The starting design is an antibody Fv set against a largely acidic face of TsaE, a tRNA threonylcarbamoyladenosine biosynthesis protein from Bacteroidota. All structures and binding effects here are computational predictions, with no experimental measurements behind them.

Target sequence: MDTLKAKMIMSDILHRHISKSPDDLHFLCSWIEGQPAGQIWCCVGPVGAGKTSMVKQFIRQYGANPEVNSPTYSLWHQYPMKNGHVCHHLDLYRLQSLEEFIELDFFESLENEDVCFIEWPELIETYLEQEMIPFSIIQIEEDQSQREFRILKGITV

Starting Fv, numbered sequentially along each chain: VH: EVQLQQSGAEIVRSGASVKLSCAASGFIDDDIRFHWVKQRPEQGLEWIGWIMPGGISTAYAPKFQGKATMTADTSSNTAYLQLSRLTSEDTAVYFCNGRFYDESLGLLHYWGQGTTLTVSS VL: DVLMTQTPLSLPVSLGDQASISCRSSQSVQTSLGITLLEWYLQKPGQSPKLLIYKASDLASGVPDRFSGSGSGTDFTLKISRVEAEDLGVYYCFQRRFKKKTFGGGTKLEIK

A model of the two together, with the target as the first chain:
Amino acid sequence: MDTLKAKMIMSDILHRHISKSPDDLHFLCSWIEGQPAGQIWCCVGPVGAGKTSMVKQFIRQYGANPEVNSPTYSLWHQYPMKNGHVCHHLDLYRLQSLEEFIELDFFESLENEDVCFIEWPELIETYLEQEMIPFSIIQIEEDQSQREFRILKGITV
Amino acid sequence: EVQLQQSGAEIVRSGASVKLSCAASGFIDDDIRFHWVKQRPEQGLEWIGWIMPGGISTAYAPKFQGKATMTADTSSNTAYLQLSRLTSEDTAVYFCNGRFYDESLGLLHYWGQGTTLTVSS
Amino acid sequence: DVLMTQTPLSLPVSLGDQASISCRSSQSVQTSLGITLLEWYLQKPGQSPKLLIYKASDLASGVPDRFSGSGSGTDFTLKISRVEAEDLGVYYCFQRRFKKKTFGGGTKLEIK
């Protein structure tokens, strides 16, 4: 069974946010920043669901340089944060294999208290489990003109 | 088909800065990682750091933080290494290396020819 | 820092001999998935390094099968089954398991 899919089915919702437009993501991002440092956020949802918009909003609020553009040219961006740590944004949509991911040296490059947002995390599911890497899931679902962001516990520590 | 062409030899005064370049030709993948490697005369290889295209993602060996600054220009497929406050210990050959993993071909791996930097007092 | 120790520092051989070069890391360079992030390079005089082996045992494209790599965790070996003149030079092991990447000190393969 797909571990991320199983967690989304069986996990309690830790937090829920309903967005009526991309512009009201500020409160969700404030809640995310309020969590313990060093979080890995696995963002799950269909194309166009708002995964990237949420990350852009987070960088606008807490990034050292609030003028943020979409990282359309790179699968991995590092954003210096006001607090002196780094926000990592990964989009794994175009990766074809776990070996491609391992060549990034992503987890080898993390510092304590860096925050990570990983879009399309399914490719690295087995890696996360076997390395015992704690993560949380941000599940995004669209209902009519609204989007629901559901925060689920990934791996239990 | 992919070739990395490094800039020519440099003789530079102690205390100055220099910017070395590594231009990729035939390359179309913005996810290639560029590494920089230093080799002092009659010495071994020393890793400086890596940069991904787009110039946003980098890592440096602690010895080179503050000494080296890596940048890249994806429009020209060129990686740069800037070295500041040069001393005689910066006299070396500097290699660039481009790498990425192809699912059918495995690790693909390209080296520039090296750039000799001489720091004069 | 991960210290990479190569032995011997110099390995004199006759052409046609088998050669064996060791590399030891101060920490394991293997992921929990069993992927070993260790590479071997050959540098001939006046040339750039050339990749021979990655993942401890996988031959790079265009490398002759007289080269082989083995080992896991902390102890690694590069073997050349029949040394040819084009194999002479300095061999380096390289780990990329950690943020700071490190080379071994090198092993010079030279004629007796």

Basic side chains from both antibody chains meet the target's Glu99, Glu103, Asp105, Glu108 and Glu111. On one flank, heavy-chain CDR-H2 lies against the strand carrying target Trp76 and Gln78. On the other, light-chain CDR-L1 reaches the helix carrying target Tyr127, Gln130 and Glu131. Each candidate is compared with the parent sequence, meaning the best design up to that point.

## Candidate 1: CDR-H2 and CDR-H3

The heavy-chain changes are p.Gly54Thr/p.Glu103Ser. Gly54 has no steady contact, while the antibody's Glu103 sits close to the like charge of target Glu100.

Together they are expected to help, and this becomes the parent sequence. Thr54 hydrogen-bonds to target Gln78, and Ser103 only grazes target Glu100. The new bond, relief of repulsion or both could be responsible, since neither change is tried alone.

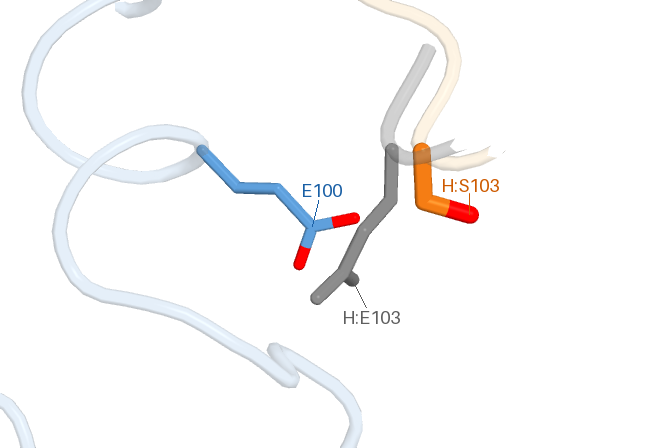
Heavy-chain p.Glu103Ser near target Glu100, with the old binder laid onto the new pose; old side chains are gray, new ones orange and target residues blue. Throughout, dashed lines are the polar contacts of just the one model drawn; the discussion ignores those that don't recur across predictions.

## Candidate 2: aspartate in CDR-L1

Light-chain p.Leu33Asp replaces a leucine resting on target Leu98, Tyr127 and Gln130.

The predicted effect is neutral, so the parent sequence stays. Asp33 still touches target Leu98 and Tyr127, and light-chain Ile35 picks up contact with Leu98, perhaps making up for the lost hydrophobic surface.

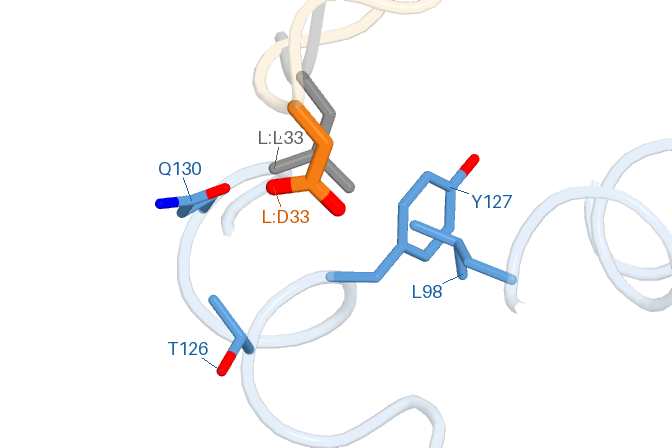
Light-chain p.Leu33Asp with target Leu98, Thr126, Tyr127 and Gln130.

## Candidate 3: a leucine isomer

Light-chain p.Leu37Ile moves the branch point of a side chain that packs against target Ile102.

This is expected neither to help nor to hurt, and it is not kept. Ile37 retains the contact, so either hydrophobic shape seems to serve.

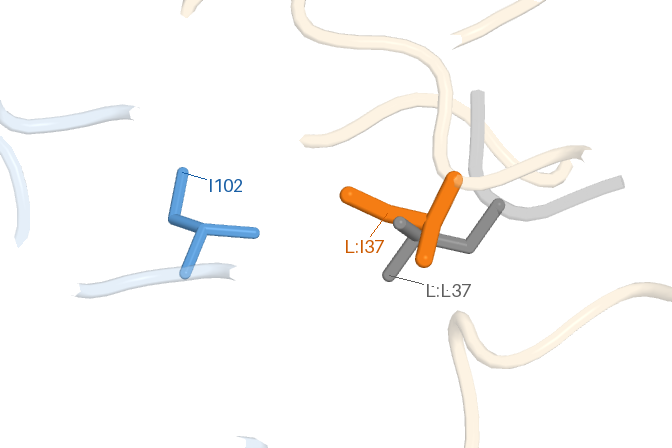
Light-chain p.Leu37Ile beside target Ile102.

## Candidate 4: glutamate in CDR-L3

Light-chain p.Arg96Glu reverses a charge. Arg96 forms salt bridges with target Glu103 and Asp105, and also packs against Glu103 and hydrogen-bonds to its backbone.

The change is expected to hurt badly and is dropped. The Fv can no longer be placed with confidence, probably because a carboxylate now faces acidic residues that the arginine had paired with.

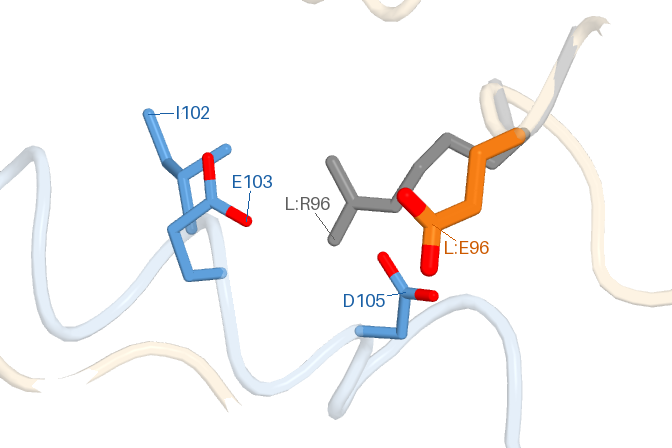
Light-chain p.Arg96Glu laid onto the earlier pose, with target Ile102, Glu103 and Asp105.

## Candidate 5: asparagines in CDR-L3

The light-chain changes are p.Arg97Asn/p.Lys101Asn. Arg97 forms salt bridges with target Glu108 and Glu131, and Lys101 with target Asp105.

Expect this pair to hurt severely; the parent sequence stands. Again, no reliable pose emerges. Asparagine is short and neutral, so lost charge pairing is the likely cause, though the blame cannot be divided between the positions.

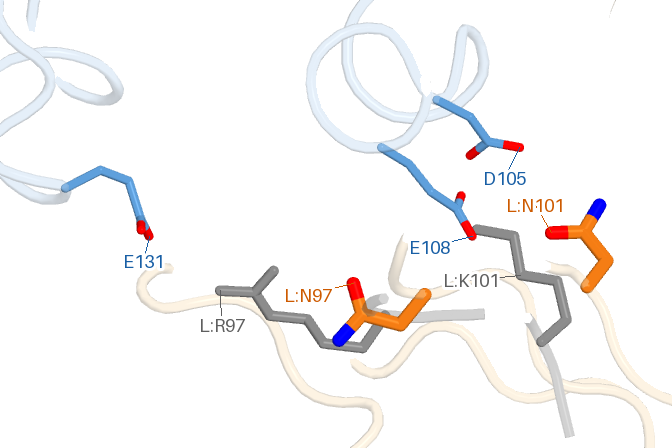
Light-chain p.Arg97Asn/p.Lys101Asn with target Asp105, Glu108 and Glu131.

## Candidate 6: glycine in CDR-L1

Light-chain p.Leu33Gly removes the side chain lying on target Leu98, Tyr127 and Gln130.

No real difference is predicted, and leucine stays. Gly33 merely brushes target Gln130 and Glu131, suggesting that the leucine's packing contributes little overall.

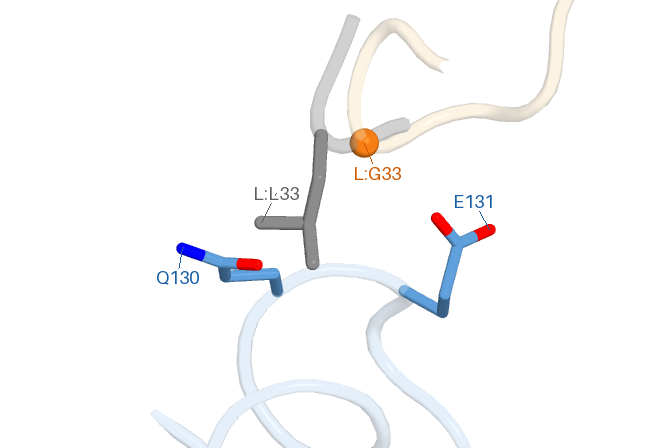
Light-chain p.Leu33Gly near target Gln130 and Glu131, with the old binder laid onto the new pose.

## Candidate 7: lysine in CDR-L3

Light-chain p.Arg96Lys puts an amine in place of the guanidinium that engages target Glu103 and Asp105.

Predicted binding is about level, leaving the parent sequence as it is. Lys96 keeps only the salt bridge to target Glu103. Set beside the glutamate result, this suggests that positive charge matters more than arginine's additional contacts.

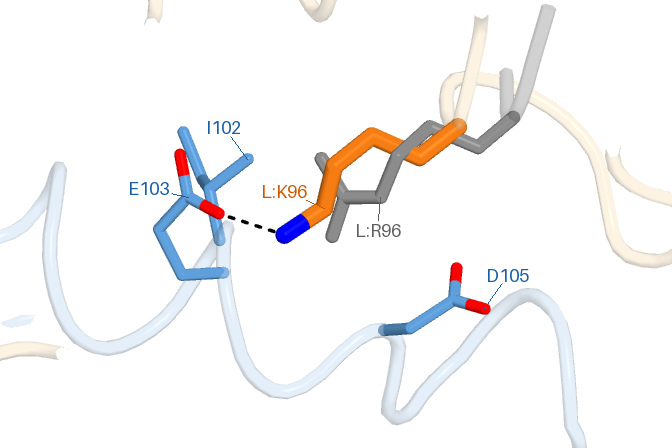
Light-chain p.Arg96Lys with target Ile102, Glu103 and Asp105.

## Candidate 8: histidine in CDR-H2

Heavy-chain p.Met52His replaces a flexible side chain that packs on target Trp76.

It is expected to help and is carried forward. His52 keeps that contact while packing against and hydrogen-bonding to target Gln78. Nearby, heavy-chain Asp31 gains contacts with target Ser74 and Leu75. A compact polar ring plausibly suits a surface offering both an indole and an amide.

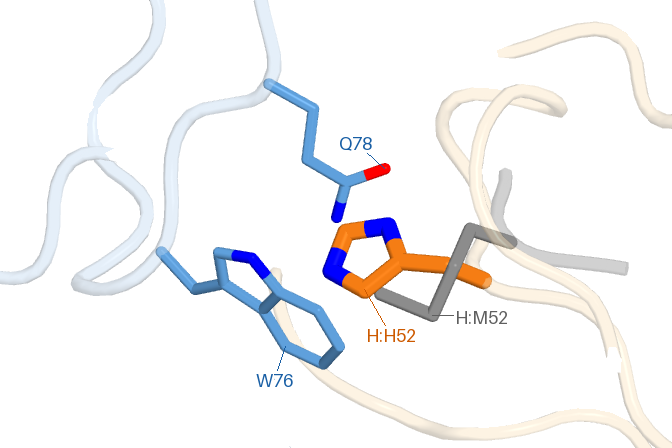
Heavy-chain p.Met52His with target Trp76 and Gln78.

## Candidate 9: alanine in CDR-H2

Heavy-chain p.Ile56Ala trims a side chain lying across target Gln78, Pro80 and Val86.

The trim is expected to hurt, so isoleucine remains. Ala56 touches target His77 and makes a backbone hydrogen bond with Gln78, but no longer reaches Pro80 or Val86. Heavy-chain Thr54 also loses its bond to target Gln78. Isoleucine probably both covers the hydrophobic patch and seats the loop.

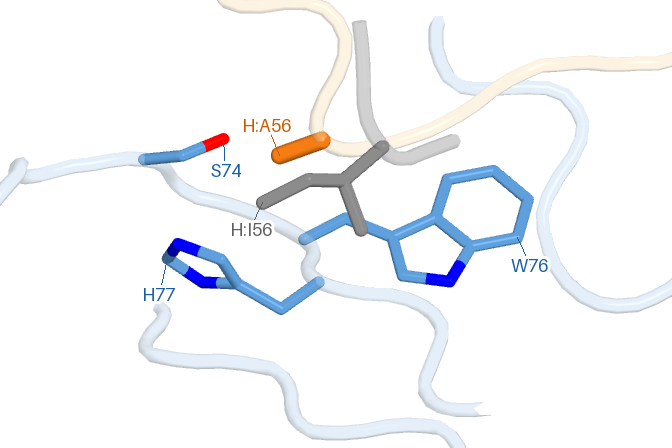
Heavy-chain p.Ile56Ala with target Ser74, Trp76 and His77, the old binder laid onto the new pose.

## Candidate 10: serine in CDR-L3

Light-chain p.Arg97Ser replaces an arginine that, in the current parent sequence, pairs with target Glu131.

This one is expected to hurt and is set aside. Ser97 finds no lasting contact, and the pose shifts. The salt bridge may help orient the Fv, which would also fit the result with the asparagine pair.

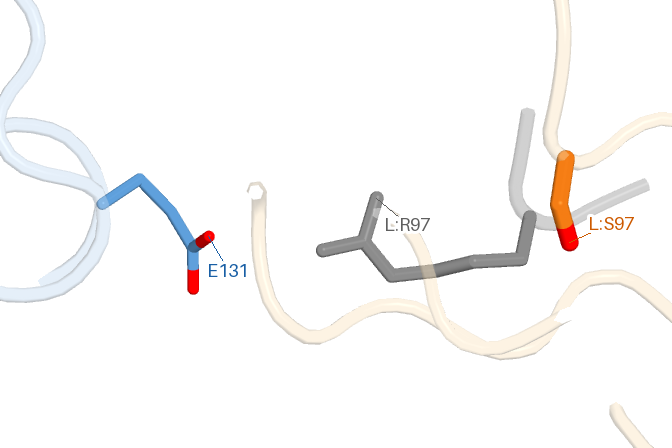
Light-chain p.Arg97Ser and target Glu131.

## Candidate 11: position 33 in both chains

Heavy-chain p.Arg33Leu comes with light-chain p.Leu33Asp. The arginine packs on target Leu104 and hydrogen-bonds to its backbone; the leucine touches target Thr126, Tyr127 and Gln130.

The combination is expected to hurt and is not adopted. The new heavy-chain leucine contacts target Trp76 instead, while light-chain Asp33 keeps Tyr127 and Gln130. Suspicion falls on losing the arginine's hydrogen bond and charge, because the aspartate alone was neutral, although in an earlier parent sequence.

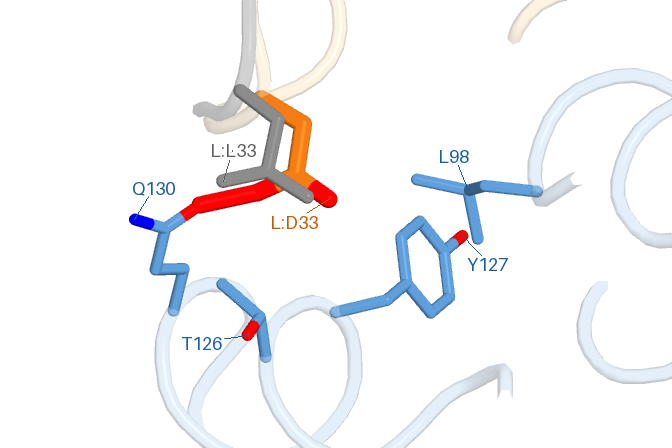
Light-chain p.Leu33Asp with target Leu98, Thr126, Tyr127 and Gln130.

## Candidate 12: CDR-H3 and CDR-L1

Heavy-chain p.Leu107Val accompanies light-chain p.Leu33Lys. Leu107 packs against target Glu103, and Leu33 against target Thr126, Tyr127 and Gln130.

The parent sequence stays, as these changes are expected to hurt. Val107 still touches target Glu103, and Lys33 lies on target Leu98 and Tyr127 without a salt bridge. Heavy-chain Tyr101 loses its packing on target Glu99 and Glu103. Either change could be at fault.

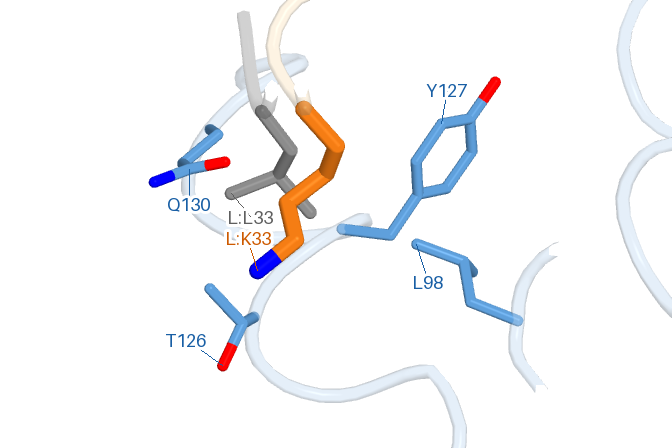
Light-chain p.Leu33Lys with target Leu98, Thr126, Tyr127 and Gln130.

## Candidate 13: lysine in CDR-H2

Heavy-chain p.Ile56Lys puts a long, charged side chain where isoleucine covers target Gln78, Pro80 and Val86.

Lysine is expected to hurt here and is discarded. It only skims target His77 and Gln78. Like alanine, it gives up the proline and valine contacts, strengthening the case for hydrophobic bulk.

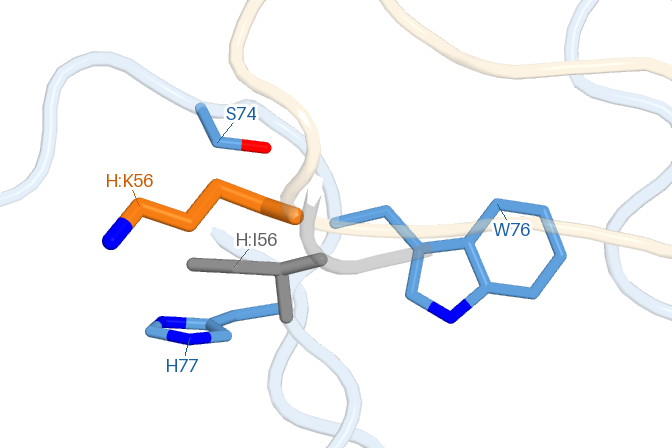
Heavy-chain p.Ile56Lys with target Ser74, Trp76 and His77, the old binder laid onto the new pose.

## Candidate 14: tyrosine in CDR-L1

Light-chain p.Leu33Tyr enlarges the residue facing target Thr126, Tyr127 and Gln130.

The ring is expected to hurt, and leucine is retained. Tyr33 keeps those contacts and adds target Leu98, but light-chain Thr31 loses target Tyr127. The contacts do not clearly explain the result; since glycine and aspartate were tolerated, extra bulk may unsettle the loop.

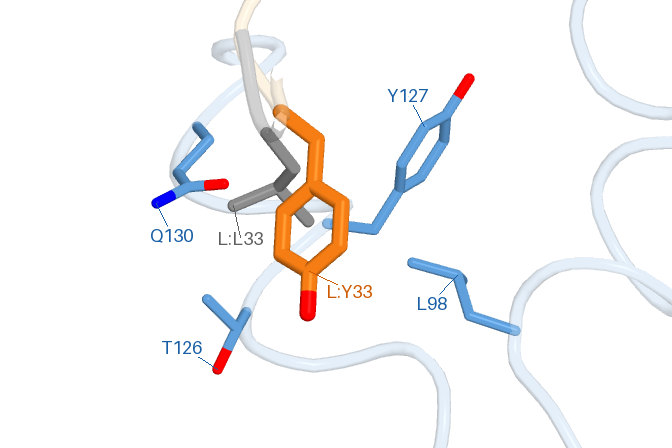
Light-chain p.Leu33Tyr with target Leu98, Thr126, Tyr127 and Gln130.

## Candidate 15: arginine at heavy-chain 52

Heavy-chain p.His52Arg replaces the ring that packs on target Trp76 and Gln78 and hydrogen-bonds to the latter.

Arginine is expected to hurt, so histidine stays. Arg52 hydrogen-bonds to target Gln78 and the Trp76 backbone, and still packs on Trp76, but no longer on Gln78. Methionine also lacked that packing, so a compact ring may fit better than either long chain.

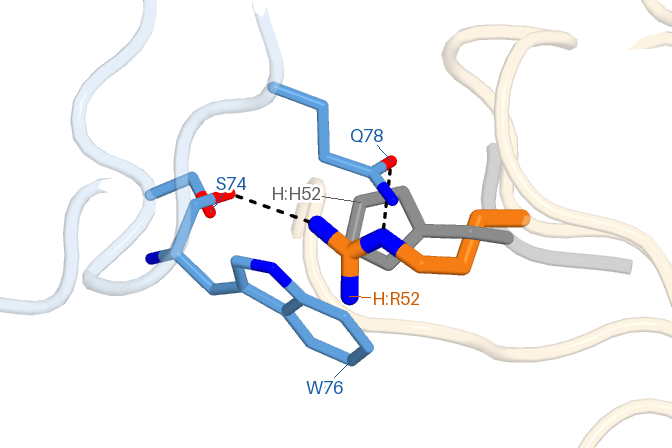
Heavy-chain p.His52Arg with target Ser74, Trp76 and Gln78.

## Candidate 16: tyrosine in CDR-H2

Heavy-chain p.Ser57Tyr replaces a small residue that touches target Trp76 and hydrogen-bonds to Gln78 through both side chain and backbone.

It is expected to hurt a great deal and goes no further. Tyr57 keeps the backbone bond and reaches target Ser109, but loses the side-chain bond to Gln78 and the Trp76 contact. Heavy-chain His52 stops packing on target Gln78, and Ile56 on target Val86. The ring probably pushes the loop out of its close fit.

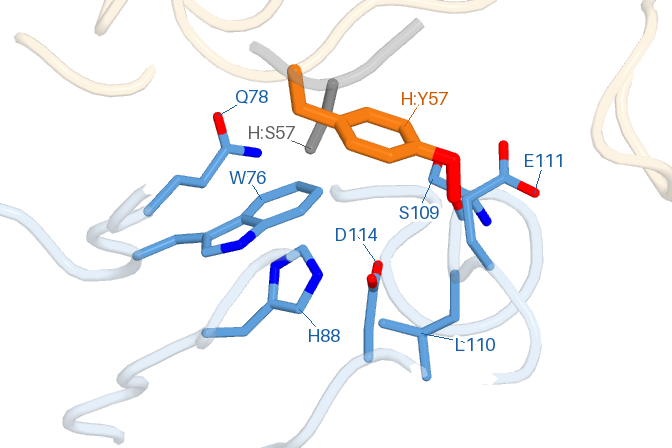
Heavy-chain p.Ser57Tyr with target Trp76, Gln78, His88, Ser109, Leu110, Glu111 and Asp114.

## Candidate 17: arginine at heavy-chain 58

Heavy-chain p.Thr58Arg changes a residue with only glancing contact to target Ser109 and Glu111.

The change is expected to help and is kept. Arg58 just brushes target Glu108 and Ser109, while heavy-chain Asp31 gains packing on target Leu75. These contacts explain little, though longer-range attraction to the acidic surface is possible.

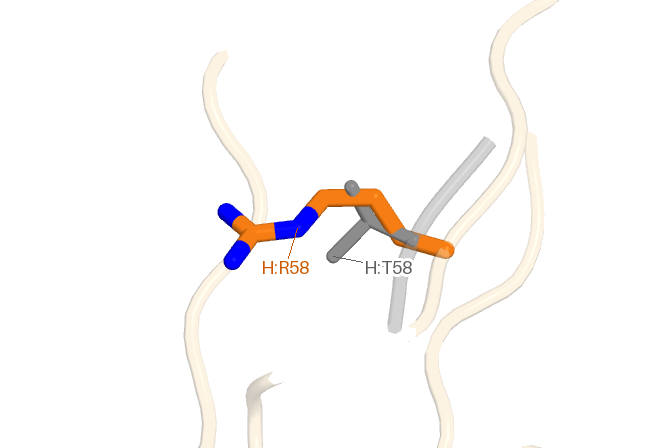
Heavy-chain p.Thr58Arg, with no target residue close enough to draw.

## The resulting design

The best design is candidate 17, carrying heavy-chain p.Met52His/p.Gly54Thr/p.Thr58Arg/p.Glu103Ser with the original light chain. It is predicted to bind far better than the start, with a confidently modelled interface.

Final sequence: VH: EVQLQQSGAEIVRSGASVKLSCAASGFIDDDIRFHWVKQRPEQGLEWIGWIHPTGISRAYAPKFQGKATMTADTSSNTAYLQLSRLTSEDTAVYFCNGRFYDSSLGLLHYWGQGTTLTVSS VL: DVLMTQTPLSLPVSLGDQASISCRSSQSVQTSLGITLLEWYLQKPGQSPKLLIYKASDLASGVPDRFSGSGSGTDFTLKISRVEAEDLGVYYCFQRRFKKKTFGGGTKLEIK

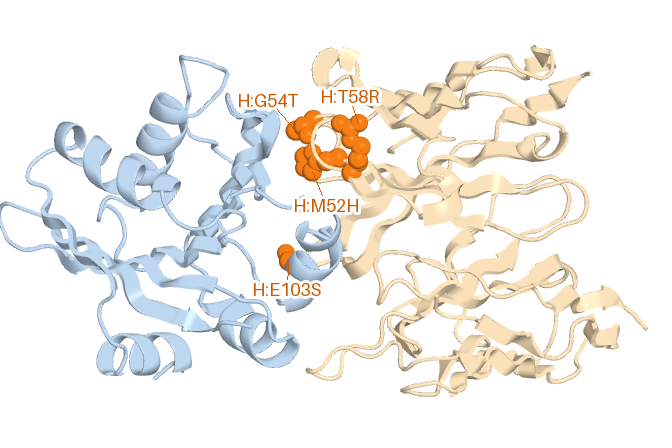
The final complex, with the target pale blue, the binder pale orange and side chains that differ from the start as orange spheres.

## What this target wants

The predictions favor positive charge facing target Glu103, Asp105, Glu108 and Glu131. That means arginine or lysine at light-chain 96, arginine at light-chain 97 and, with less direct evidence, light-chain Lys101 and heavy-chain Arg33. Arginine at heavy-chain 58 is favored too, despite forming no salt bridge.

Along the target's Trp76 and Gln78 strand, they favor a close-fitting heavy-chain loop: histidine at 52, a small serine at 57 and hydrophobic isoleucine at 56 to cover target Pro80 and Val86. Heavy-chain Thr54 and Ser103 are supported only as a pair.

Light-chain 37 accepts leucine or isoleucine, and light-chain 33 tolerates smaller residues. The predictions argue against acid or loss of positive charge in CDR-L3, tyrosine at heavy-chain 57 or light-chain 33, and long basic side chains at heavy-chain 52 or 56, where shape appears to matter more than the target's overall acidity.